Q: The target is RuvC, a crossover junction endodeoxyribonuclease from Nitrospirota. Its sequence is: MRILGIDPGSIKCGYGLIEATTPNPSLFYLSSGRIILSARKPLHIRLQELYTSLIDVISEYKPDEIVIEKIFFAKSVRVALSLGHTRGVVLLAASLTGIPIYEYSALEVKKAVVGYGRADKNQVQKLVKEILNIKHLLSSDSADAIALAICHANTKQIQHPSPIYRFTKQI

The starting binder is an antibody Fv: VH: EVQLQQSGPELVQPGASVKISCKTSGYRFPVLVMHWVKQSHGKSLEWIGGIFWIVGRTSYKQSFKDKATLTVDKSSSTAYMELNSLTSEDSAVYYCATINLVYWGQGTLVTVSA VL: DILLTQSPAILSVSPGERVSFSCRASQSVDKDLHWFQQRINGSPRLLIEYASRSLSGIPSRFSGSGSGTDFTLTINSVESEDIADYYCQQDSYPSWTFGSGTKLEIK

Here is the predicted structure of the unmutated complex.
Amino acid sequence: MRILGIDPGSIKCGYGLIEATTPNPSLFYLSSGRIILSARKPLHIRLQELYTSLIDVISEYKPDEIVIEKIFFAKSVRVALSLGHTRGVVLLAASLTGIPIYEYSALEVKKAVVGYGRADKNQVQKLVKEILNIKHLLSSDSADAIALAICHANTKQIQHPSPIYRFTKQI
Amino acid sequence: EVQLQQSGPELVQPGASVKISCKTSGYRFPVLVMHWVKQSHGKSLEWIGGIFWIVGRTSYKQSFKDKATLTVDKSSSTAYMELNSLTSEDSAVYYCATINLVYWGQGTLVTVSA
Amino acid sequence: DILLTQSPAILSVSPGERVSFSCRASQSVDKDLHWFQQRINGSPRLLIEYASRSLSGIPSRFSGSGSGTDFTLTINSVESEDIADYYCQQDSYPSWTFGSGTKLEIK
């Protein structure tokens, strides 16, 4: 099973792809990268480029499931709206390709990867590389996207998810 | 379904060691962390430590650092906790738990006889 | 370590009554506070995660609220099967801690 983690932002969108195998369960790193959106272009063009790039990633790697970070309270309305736009493009790409999409909060990701909710980003990045035996440098955006995928692999084993958690994880 | 099956009750002498097993089954992906928890009779739960299954990294509560040793055997899908230098204060039920503490073993009673 | 103080130690109520369990943290644990039920001779059972999210299969009469330092577990209408010990637990910080527990008794 291939899980694509996506970390949407206003100027950058990180992604990370892992594979989980059976009957000998293991997690494997497959790919990661960043989609750079030119801040000099109008919003609707940036969103079109994001969509096109996401479809290219999906077509190349053929993920079985997509995972994104849950919306959080931003300090400004402008930032919150910008994140909403990029997130909407990710949701649309998943819908049009028929791929199930799931979401997790930053706390859930940190707990799954590091073991506690107040873990910092350096701890997350270090453990992502150790868990998947990654030897090359990762951007923070790519590491966060991979951490989402690892979190999903761990959480998906829960057979009785909470009703609220179920509704926010998959549509 | 995910299941954690622990080894049976132990009756041991003071100063001895005991090794408790926790066999995992019924999951689609590797377990990331196995946790161990102590519960003395009539008392609360106490986290002992955790072991990251894939990398073998351990974390212990300071009070258990010299008492407990956590290991895993990936080939048998079994986690172990060894308790050394047993005293009457180590008499308790010991649990393994995983996947954000959603799945728990049935507990292993350890009794240290006088 | 984060101290979790549960009060009261014992709740004694009649069937159908509403009860609330209190958990207070010695410093903020954000929403990394979880509630467990433990029946006699049973293993702990996770009821509520992240202060307010019920696990699937948990009766709807159980609910949780709070953030930071003050947290509450509520049973809207207590049933005889709810006789158990109830624990809060935090994993906001590396050394995980449990509260001292509250015993629920039915009159």
């Amino acid at each position: 099973m291939r899980i694509l983690g996506i970390d949407p932002g206003s100027i950058k969108c990180g992604y990370g792809l892992i594979e989980a195998t059976t009957p000998n369960p293991s997690l494997f790193y497959l790919s990661s990268g960043r989609i750079i959106l030119s801040a000099r272009k109008p919003l609707h063009i940036r969103l079109q480029e994001l969509y096109t790039s996401l479809i290219d990633v999906i077509s190349e790697y053929k993920p079985d499931e997509i995972v994104i970070e849950k919306i959080f309270f931003a300090k400004s309305v402008r930032v919150a709206l910008s994140l909403g736009h990029t997130r909407g493009v990710v949701l649309l790409a998943a819908s049009l390709t028929g791929i199930p999409i799931y979401e997790y909060s930053a706390l859930e990701v940190k707990k799954a990867v590091v073991g506690y909710g107040r873990a910092d980003k350096n701890q997350v990045q270090k453990l992502v590389k150790e868990i998947l035996n990654i030897k090359h440098l990762l951007s923070s955006d790519s590491a966060d996207a991979i951490a989402l995928a690892i979190c999903h692999a761990n959480t998906k084993q829960i057979q009785h998810p909470s009703p609220i958690y179920r509704f926010t994880k998959q549509i | 379904e995910v299941q954690l099956q622990q080894s049976g009750p132990e009756l041991v002498q003071p100063g001895a060691s005991v090794k408790i097993s926790c066999k995992t089954s019924g999951y689609r992906f590797p377990v990331l962390v196995m946790h161990w928890v102590k519960q003395s009779h009539g008392k609360s739960l106490e986290w002992i430590g955790g072991i990251f299954w894939i990398v073998g990294r351990t974390s212990y509560k300071q009070s258990f650092k010299d008492k407990a040793t956590l290991t895993v055997d990936k080939s048998s899908s079994t986690a172990y906790m060894e308790l050394n230098s047993l005293t009457s204060e180590d008499s308790a039920v010991y649990y393994c738990a995983t996947i954000n503490l959603v799945y728990w073993g049935q507990g292993t009673l350890v009794t240290v006889s006088a | 370590d984060i101290l979790l103080t549960q009060s009261p130690a014992i709740l004694s109520v009649s069937p159908g009554e509403r009860v609330s369990f209190s958990c207070r943290a010695s410093q903020s644990v954000d929403k990394d506070l979880h509630w467990f039920q433990q029946r006699i001779n049973g293993s702990p059972r996770l009821l509520i995660e992240y202060a307010s999210r019920s696990l699937s299969g948990i009766p709807s009469r159980f609910s949780g609220s709070g953030s930071g330092t003050d947290f509450t577990l509520t049973i809207n209408s207590v049933e005889s099967e709810d006789i158990a010990d109830y624990y809060c637990q935090q994993d906001s910080y590396p050394s995980w801690t449990f509260g001292s527990g509250t015993k629920l008794e039915i009159k």

Where does it sit?

A: It covers helical surfaces around Lys111, Glu130 and Gln157, the loop from Gly115 to Arg118, and a patch near Pro25. Target residues carry no prefix, while H: and L: mark the binder's heavy and light chains, each numbered sequentially. All structures and effects on binding here are computed predictions, not laboratory measurements.

Q: The first variant combines H:F29I, L:P94G and L:W96V. H:Phe29 rests against Met1, Ala20, Lys156 and Gln157, L:Pro94 meets Tyr116, and L:Trp96 hydrogen-bonds to the Gly115 backbone. Is this favourable or unfavourable for binding?

A: Strongly unfavourable, by prediction, so the start remains the running best. No reliable pose emerges. All three edits shrink side chains that touch the target, which probably costs packing, but their effects cannot be separated.

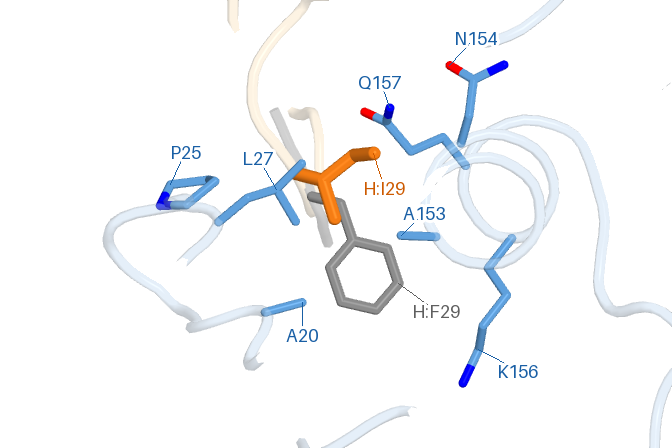
H:F29I near Ala20, Lys156 and Gln157, with the old side chain gray, the new one orange and the target blue. Dashes in these pictures mark polar contacts in a single prediction; the text goes by what most predictions agree on, which may be fewer bonds.

Q: H:Phe52 only grazes Val113, Val114 and Leu127. Does H:F52L give stronger binding than the running best?

A: No, predicted binding weakens sharply, and the edit is dropped. The binder can no longer be placed with confidence. Such light contacts hardly explain this, though a flat ring may support the local shape in a way that branched leucine cannot.

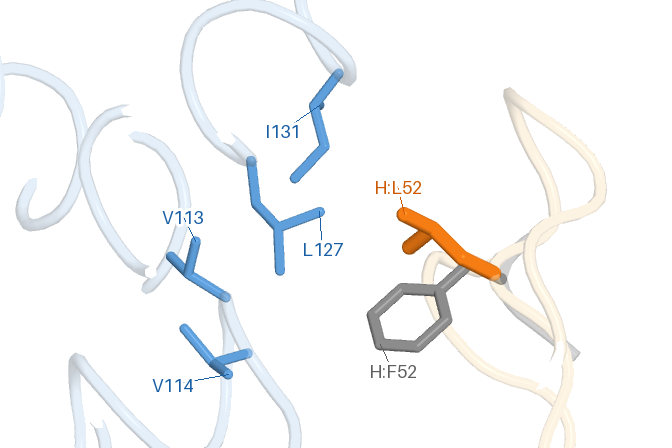
H:F52L beside Val113, Val114, Leu127 and Ile131.

Q: Next come H:G26L, H:V31Y and H:Y103W. H:Gly26 brushes Gln159, H:Val31 brushes Gln157, and H:Tyr103 lies against Ile158 while hydrogen-bonding to the Gln159 backbone. Is the set likely to harm binding?

A: Yes, it is predicted to be very harmful and is discarded. There is no dependable pose to inspect. Every edit adds bulk, so crowding is a plausible cause.

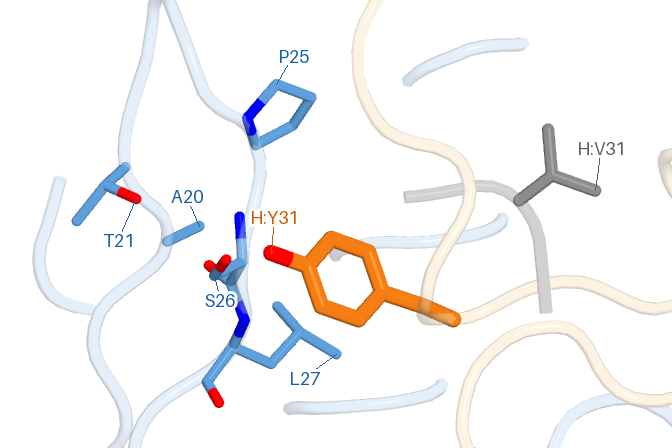
H:V31Y, overlaid on the earlier design's pose, near Ala20, Pro25 and Leu27.

Q: L:Arg53 forms a salt bridge with Glu108 and touches Ile164 and Tyr165, while L:Asp91 forms one with Lys111. Is complex formation favoured or disfavoured by L:R53K with L:D91S?

A: Heavily disfavoured in the prediction, so neither edit stays. The pose is uncertain. Lysine keeps the positive charge with different geometry, and serine removes a negative one, so either pairing could be disturbed.

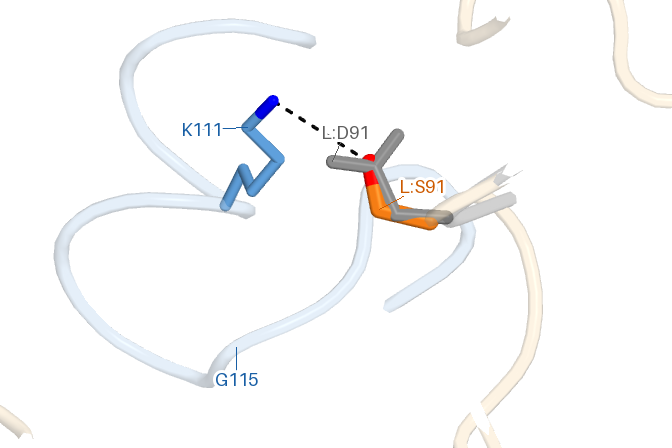
L:D91S beside Lys111 and Gly115.

Q: L:Asp32 makes only faint contact with Leu107 and Gly117. Is L:D32K favourable or unfavourable?

A: It is computed to be very unfavourable and is set aside. No trustworthy pose results, but Lys111 and Arg118 make this part of the target positive, so swapping an acid for a base probably introduces repulsion.

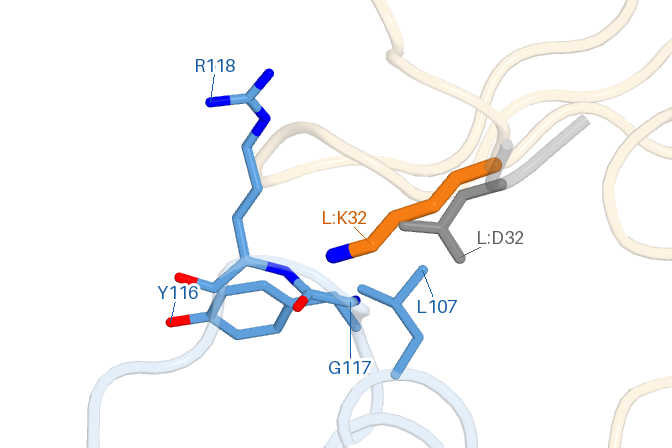
L:D32K, overlaid on the earlier design's pose, near Leu107, Gly117 and Arg118.

Q: Now H:F52L is joined by L:Y50H and L:D91Y. H:Phe52 skims the Val114 area, L:Tyr50 leans on Glu108 and Lys111, and L:Asp91 pairs with Lys111. Does stronger binding result?

A: No, modelled binding is far weaker, and the start is retained. The new contacts cannot be read reliably. Since H:F52L is damaging alone, this says little about the two light-chain edits.

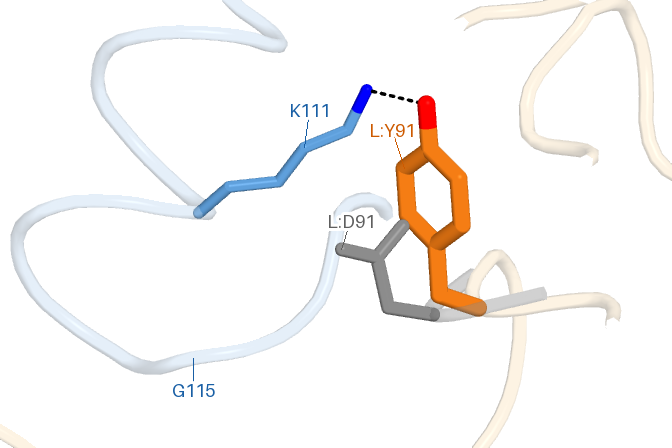
L:D91Y beside Lys111 and Gly115.

Q: L:Ser92 hydrogen-bonds to Arg118 through both backbone and side chain. Is L:S92F likely to be harmful?

A: No, it is predicted to be beneficial and becomes the running best. L:Phe92 lies against Leu107, Gly117 and Arg118, with backbone hydrogen bonds to the latter two. L:Asp32 gains a hydrogen bond to the Gly117 backbone, while H:Tyr103 and L:Ser28 lose hydrogen bonds and H:Leu32 leaves Ile150. Covering this surface with a ring seems to outweigh those losses.

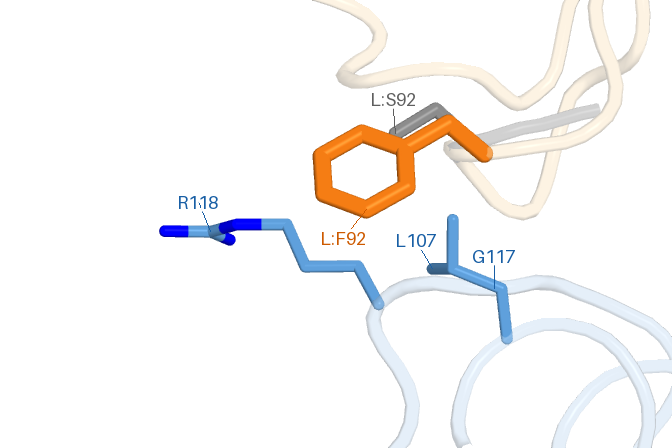
L:S92F beside Leu107, Gly117 and Arg118.

Q: In that design L:Tyr50 rests on Glu108. Does L:Y50N favour or disfavour the complex?

A: It greatly disfavours the modelled complex, so tyrosine stays. No convincing pose is found. Asparagine is probably too short and polar to replace the broad face of the ring against this helix.

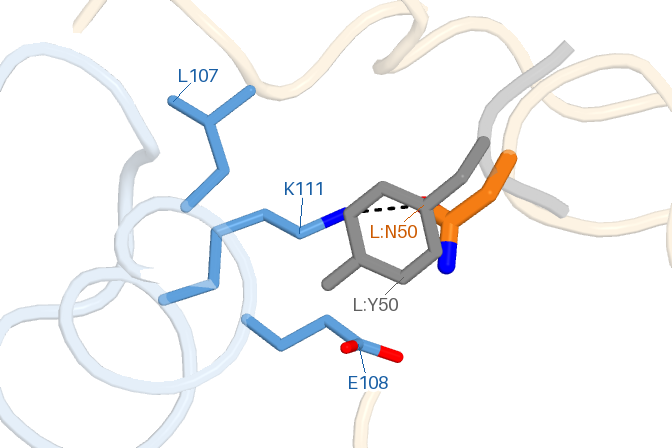
L:Y50N beside Leu107, Glu108 and Lys111.

Q: H:Val55 touches Glu130, and L:Tyr93 lies along Arg118. Is H:V55A with L:Y93K favourable or unfavourable?

A: Markedly unfavourable in the prediction, and both are dropped. The pose is unreliable. Placing lysine beside Arg118 suggests charge repulsion, although the variant does not isolate that edit.

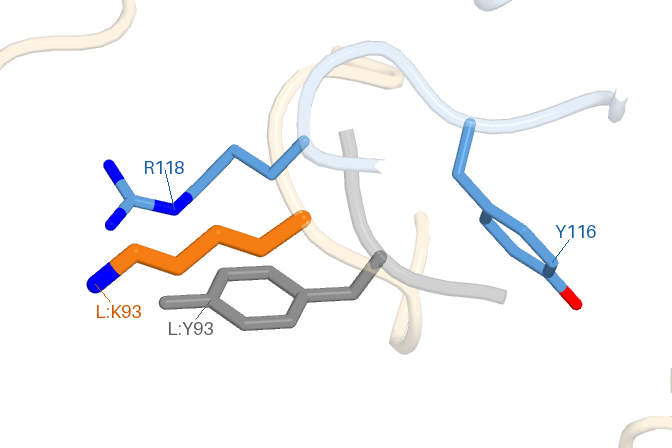
L:Y93K beside Tyr116 and Arg118.

Q: L:Asp91 has its salt bridge to Lys111 and a backbone hydrogen bond to Gly117, and L:Pro94 meets Tyr116. Do L:D91G and L:P94E bring stronger binding than the running best?

A: Yes, much stronger binding is predicted, and both carry forward. L:Gly91 keeps the backbone bond, and L:Glu94 still meets Tyr116. L:Asp32 now takes over the salt bridge to Lys111 and also presses against Leu107. Glycine may make room for that exchange, while glutamate may suit the positive surroundings, but the credit belongs to the pair.

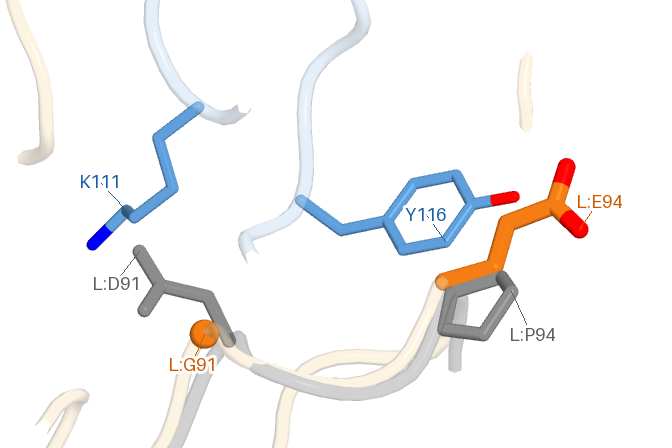
L:D91G and L:P94E with Lys111 and Tyr116.

Q: H:Phe52 now sits against Val114, and H:Ile99 against Gln157 and Ile158. Are H:F52H and H:I99F likely to do harm?

A: No, a benefit is expected, and they join the running best. H:His52 hydrogen-bonds to the Val113 backbone and touches Ile131. H:Phe99 keeps the old contacts and reaches Asn154. Unlike leucine, histidine preserves a flat ring, and it adds a polar group, which may be why it fits. Either edit could supply the gain.

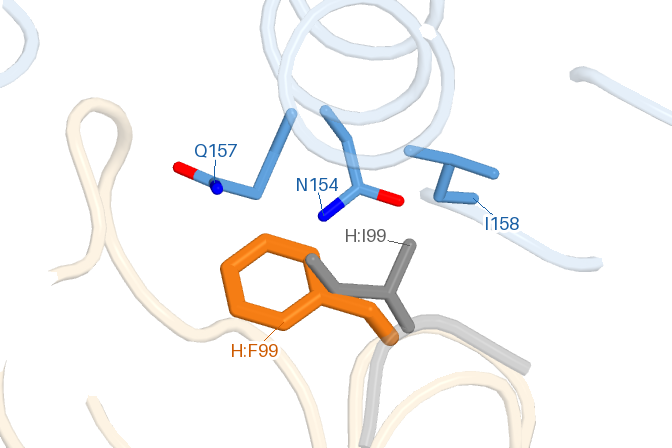
H:I99F beside Asn154, Gln157 and Ile158.

Q: H:Arg28 hydrogen-bonds to Gln157 through its backbone. Is complex formation favoured or disfavoured by H:R28T?

A: Neither; predicted formation is essentially unaffected, and the edit is not kept. Threonine retains the bond and touches Thr22, while H:Val2 reaches Gln157. A backbone interaction plausibly depends little on which of these side chains is present.

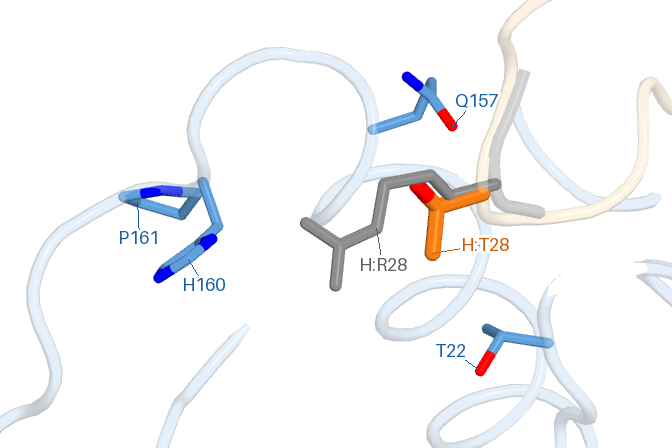
H:R28T near Thr22, Gln157, His160 and Pro161.

Q: H:Val55 contacts Glu130 and Ile131, while L:Ser56 just reaches Gln159. Is H:V55A with L:S56Q favourable or unfavourable?

A: Neither; the prediction looks neutral, and the running best stands. H:Ala55 keeps only Glu130, L:Gln56 skims Gln159 and His160, and H:Arg57 gains contact with Leu127. Alanine seems tolerable here, which points to L:Y93K as the likelier cause of the earlier loss, although the background differs.

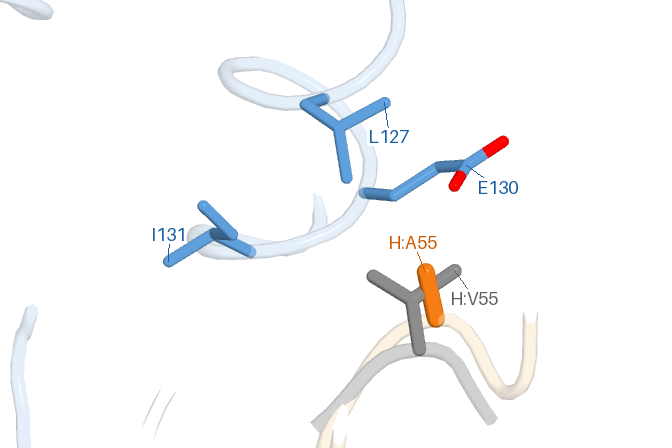
H:V55A beside Leu127, Glu130 and Ile131.

Q: Consider H:V31I, H:V33L and L:S54L. H:Val33 grazes Gly115, and the other two positions have no lasting target contact. Does binding become stronger?

A: Yes, computed binding strengthens, and all three are kept. Their contacts are light: H:Ile31 with Asn154, H:Leu33 with Lys111, Ala112, Val114 and Gly115, and L:Leu54 with Gln159. H:Leu32 gains packing against Ala112 and Ile150, and H:Val2 against Gln157, while H:Asn100 leaves Lys111. Larger neighbours may seat H:Leu32 better, though no single edit is isolated.

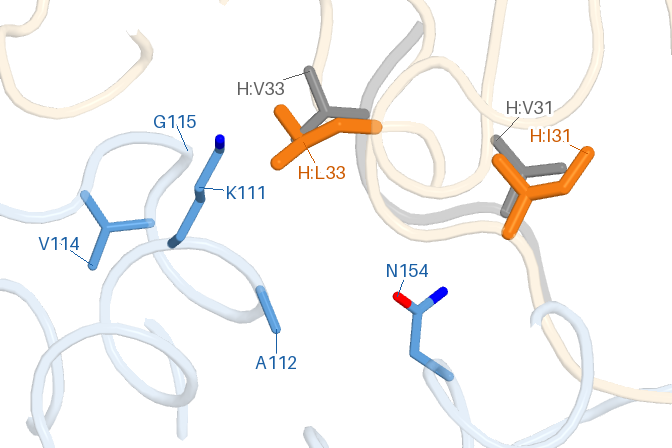
H:V33L and H:V31I near Lys111, Ala112, Gly115 and Asn154.

Q: What about H:F29P, L:Y50F and L:F92V? H:Phe29 contacts Met1, Ala153, Lys156 and Gln157, L:Tyr50 covers Leu107, Glu108 and Lys111, and L:Phe92 covers Leu107, Gly117 and Arg118. Is harm likely?

A: Yes, severe harm is predicted, and none is adopted. H:Pro29 touches only Gln157 and loses the backbone hydrogen bond to it, as does H:Arg28. Proline's lack of an amide hydrogen may contribute. L:Val92 keeps its backbone bonds but no longer covers Leu107 or Gly117, whereas L:Phe50 retains the tyrosine's contacts. Lost packing at H:29 and L:92 therefore seems the likelier cause, despite new polar contacts with Arg118 elsewhere.

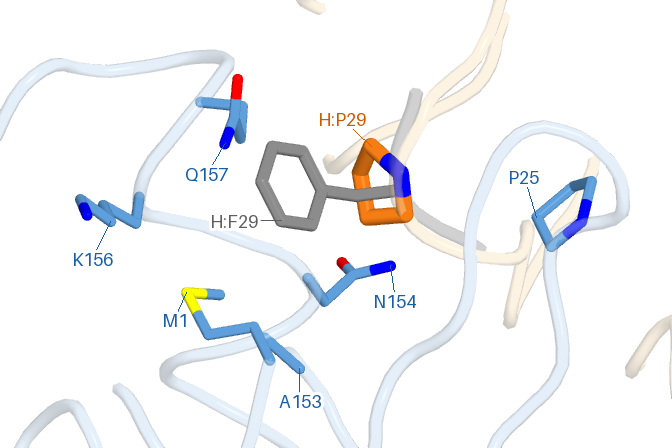
H:F29P near Met1, Ala153, Lys156 and Gln157.

Q: H:Leu32 nestles against Ala112, Ile150 and Asn154. H:Arg57 forms a salt bridge with Glu130, and L:Arg53 forms one with Glu108 while lying near the positive Lys70. Do H:L32M, H:R57E and L:R53L favour or disfavour the complex?

A: They disfavour it in the prediction and are dropped. H:Met32 trades Ala112 for Leu27, H:Glu57 faces the like charge of Glu130, and L:Leu53 hardly reaches Glu108. Losing both salt bridges is a plausible reason, though methionine's share is unknown.

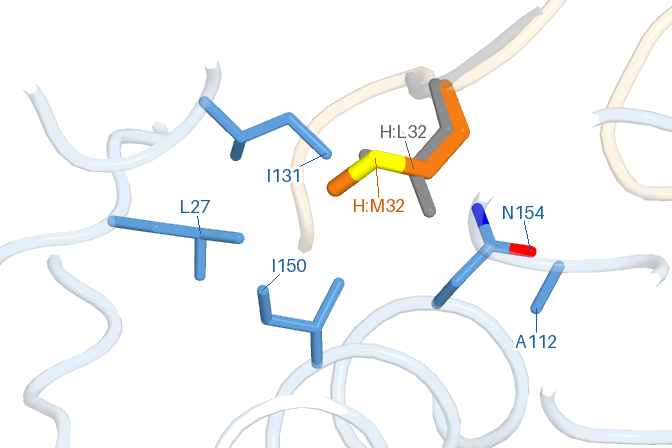
H:L32M near Leu27, Ala112, Ile150 and Asn154.

Q: Which design is best overall?

A: The one carrying H:V31I, H:V33L, H:F52H, H:I99F, L:S54L, L:D91G, L:S92F and L:P94E, which is predicted to bind far better than the start. Its sequence is: VH: EVQLQQSGPELVQPGASVKISCKTSGYRFPILLMHWVKQSHGKSLEWIGGIHWIVGRTSYKQSFKDKATLTVDKSSSTAYMELNSLTSEDSAVYYCATFNLVYWGQGTLVTVSA VL: DILLTQSPAILSVSPGERVSFSCRASQSVDKDLHWFQQRINGSPRLLIEYASRLLSGIPSRFSGSGSGTDFTLTINSVESEDIADYYCQQGFYESWTFGSGTKLEIK

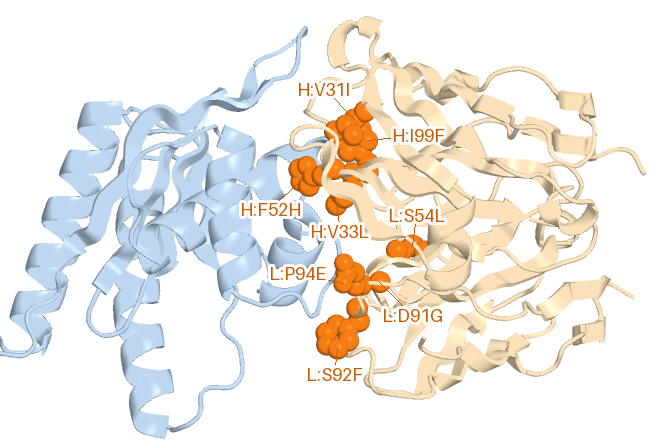
The final complex, with the target pale blue, the binder pale orange and side chains that differ from the start as orange spheres.

Q: What does this target want from a binder?

A: Around Leu107, Lys111 and the Gly115 to Arg118 loop, the predictions favour rings and acids. That means aromatic side chains at L:50 and L:92, alongside L:Tyr93 and L:Trp96, and aspartate at L:32 to meet Lys111. They also favour L:Gly91 paired with L:Glu94, with backbone hydrogen bonds running from L:91 and L:92 to the loop.

On the heavy chain, they favour hydrophobic cover of the Ile150 to Ile158 helix by H:Phe29, H:Leu32 and H:Phe99, with slightly larger aliphatic residues flanking H:32 and a flat ring such as histidine at H:52. Arginines at H:57 and L:53 complement Glu130 and Glu108.

They argue against lysine near Lys111 or Arg118, an acid facing Glu130, and replacing interface rings with smaller non-aromatic residues. H:28, H:55 and L:56 appear more tolerant, but faint contact alone does not make a position safe to edit, as the predicted losses at H:52 and L:32 show.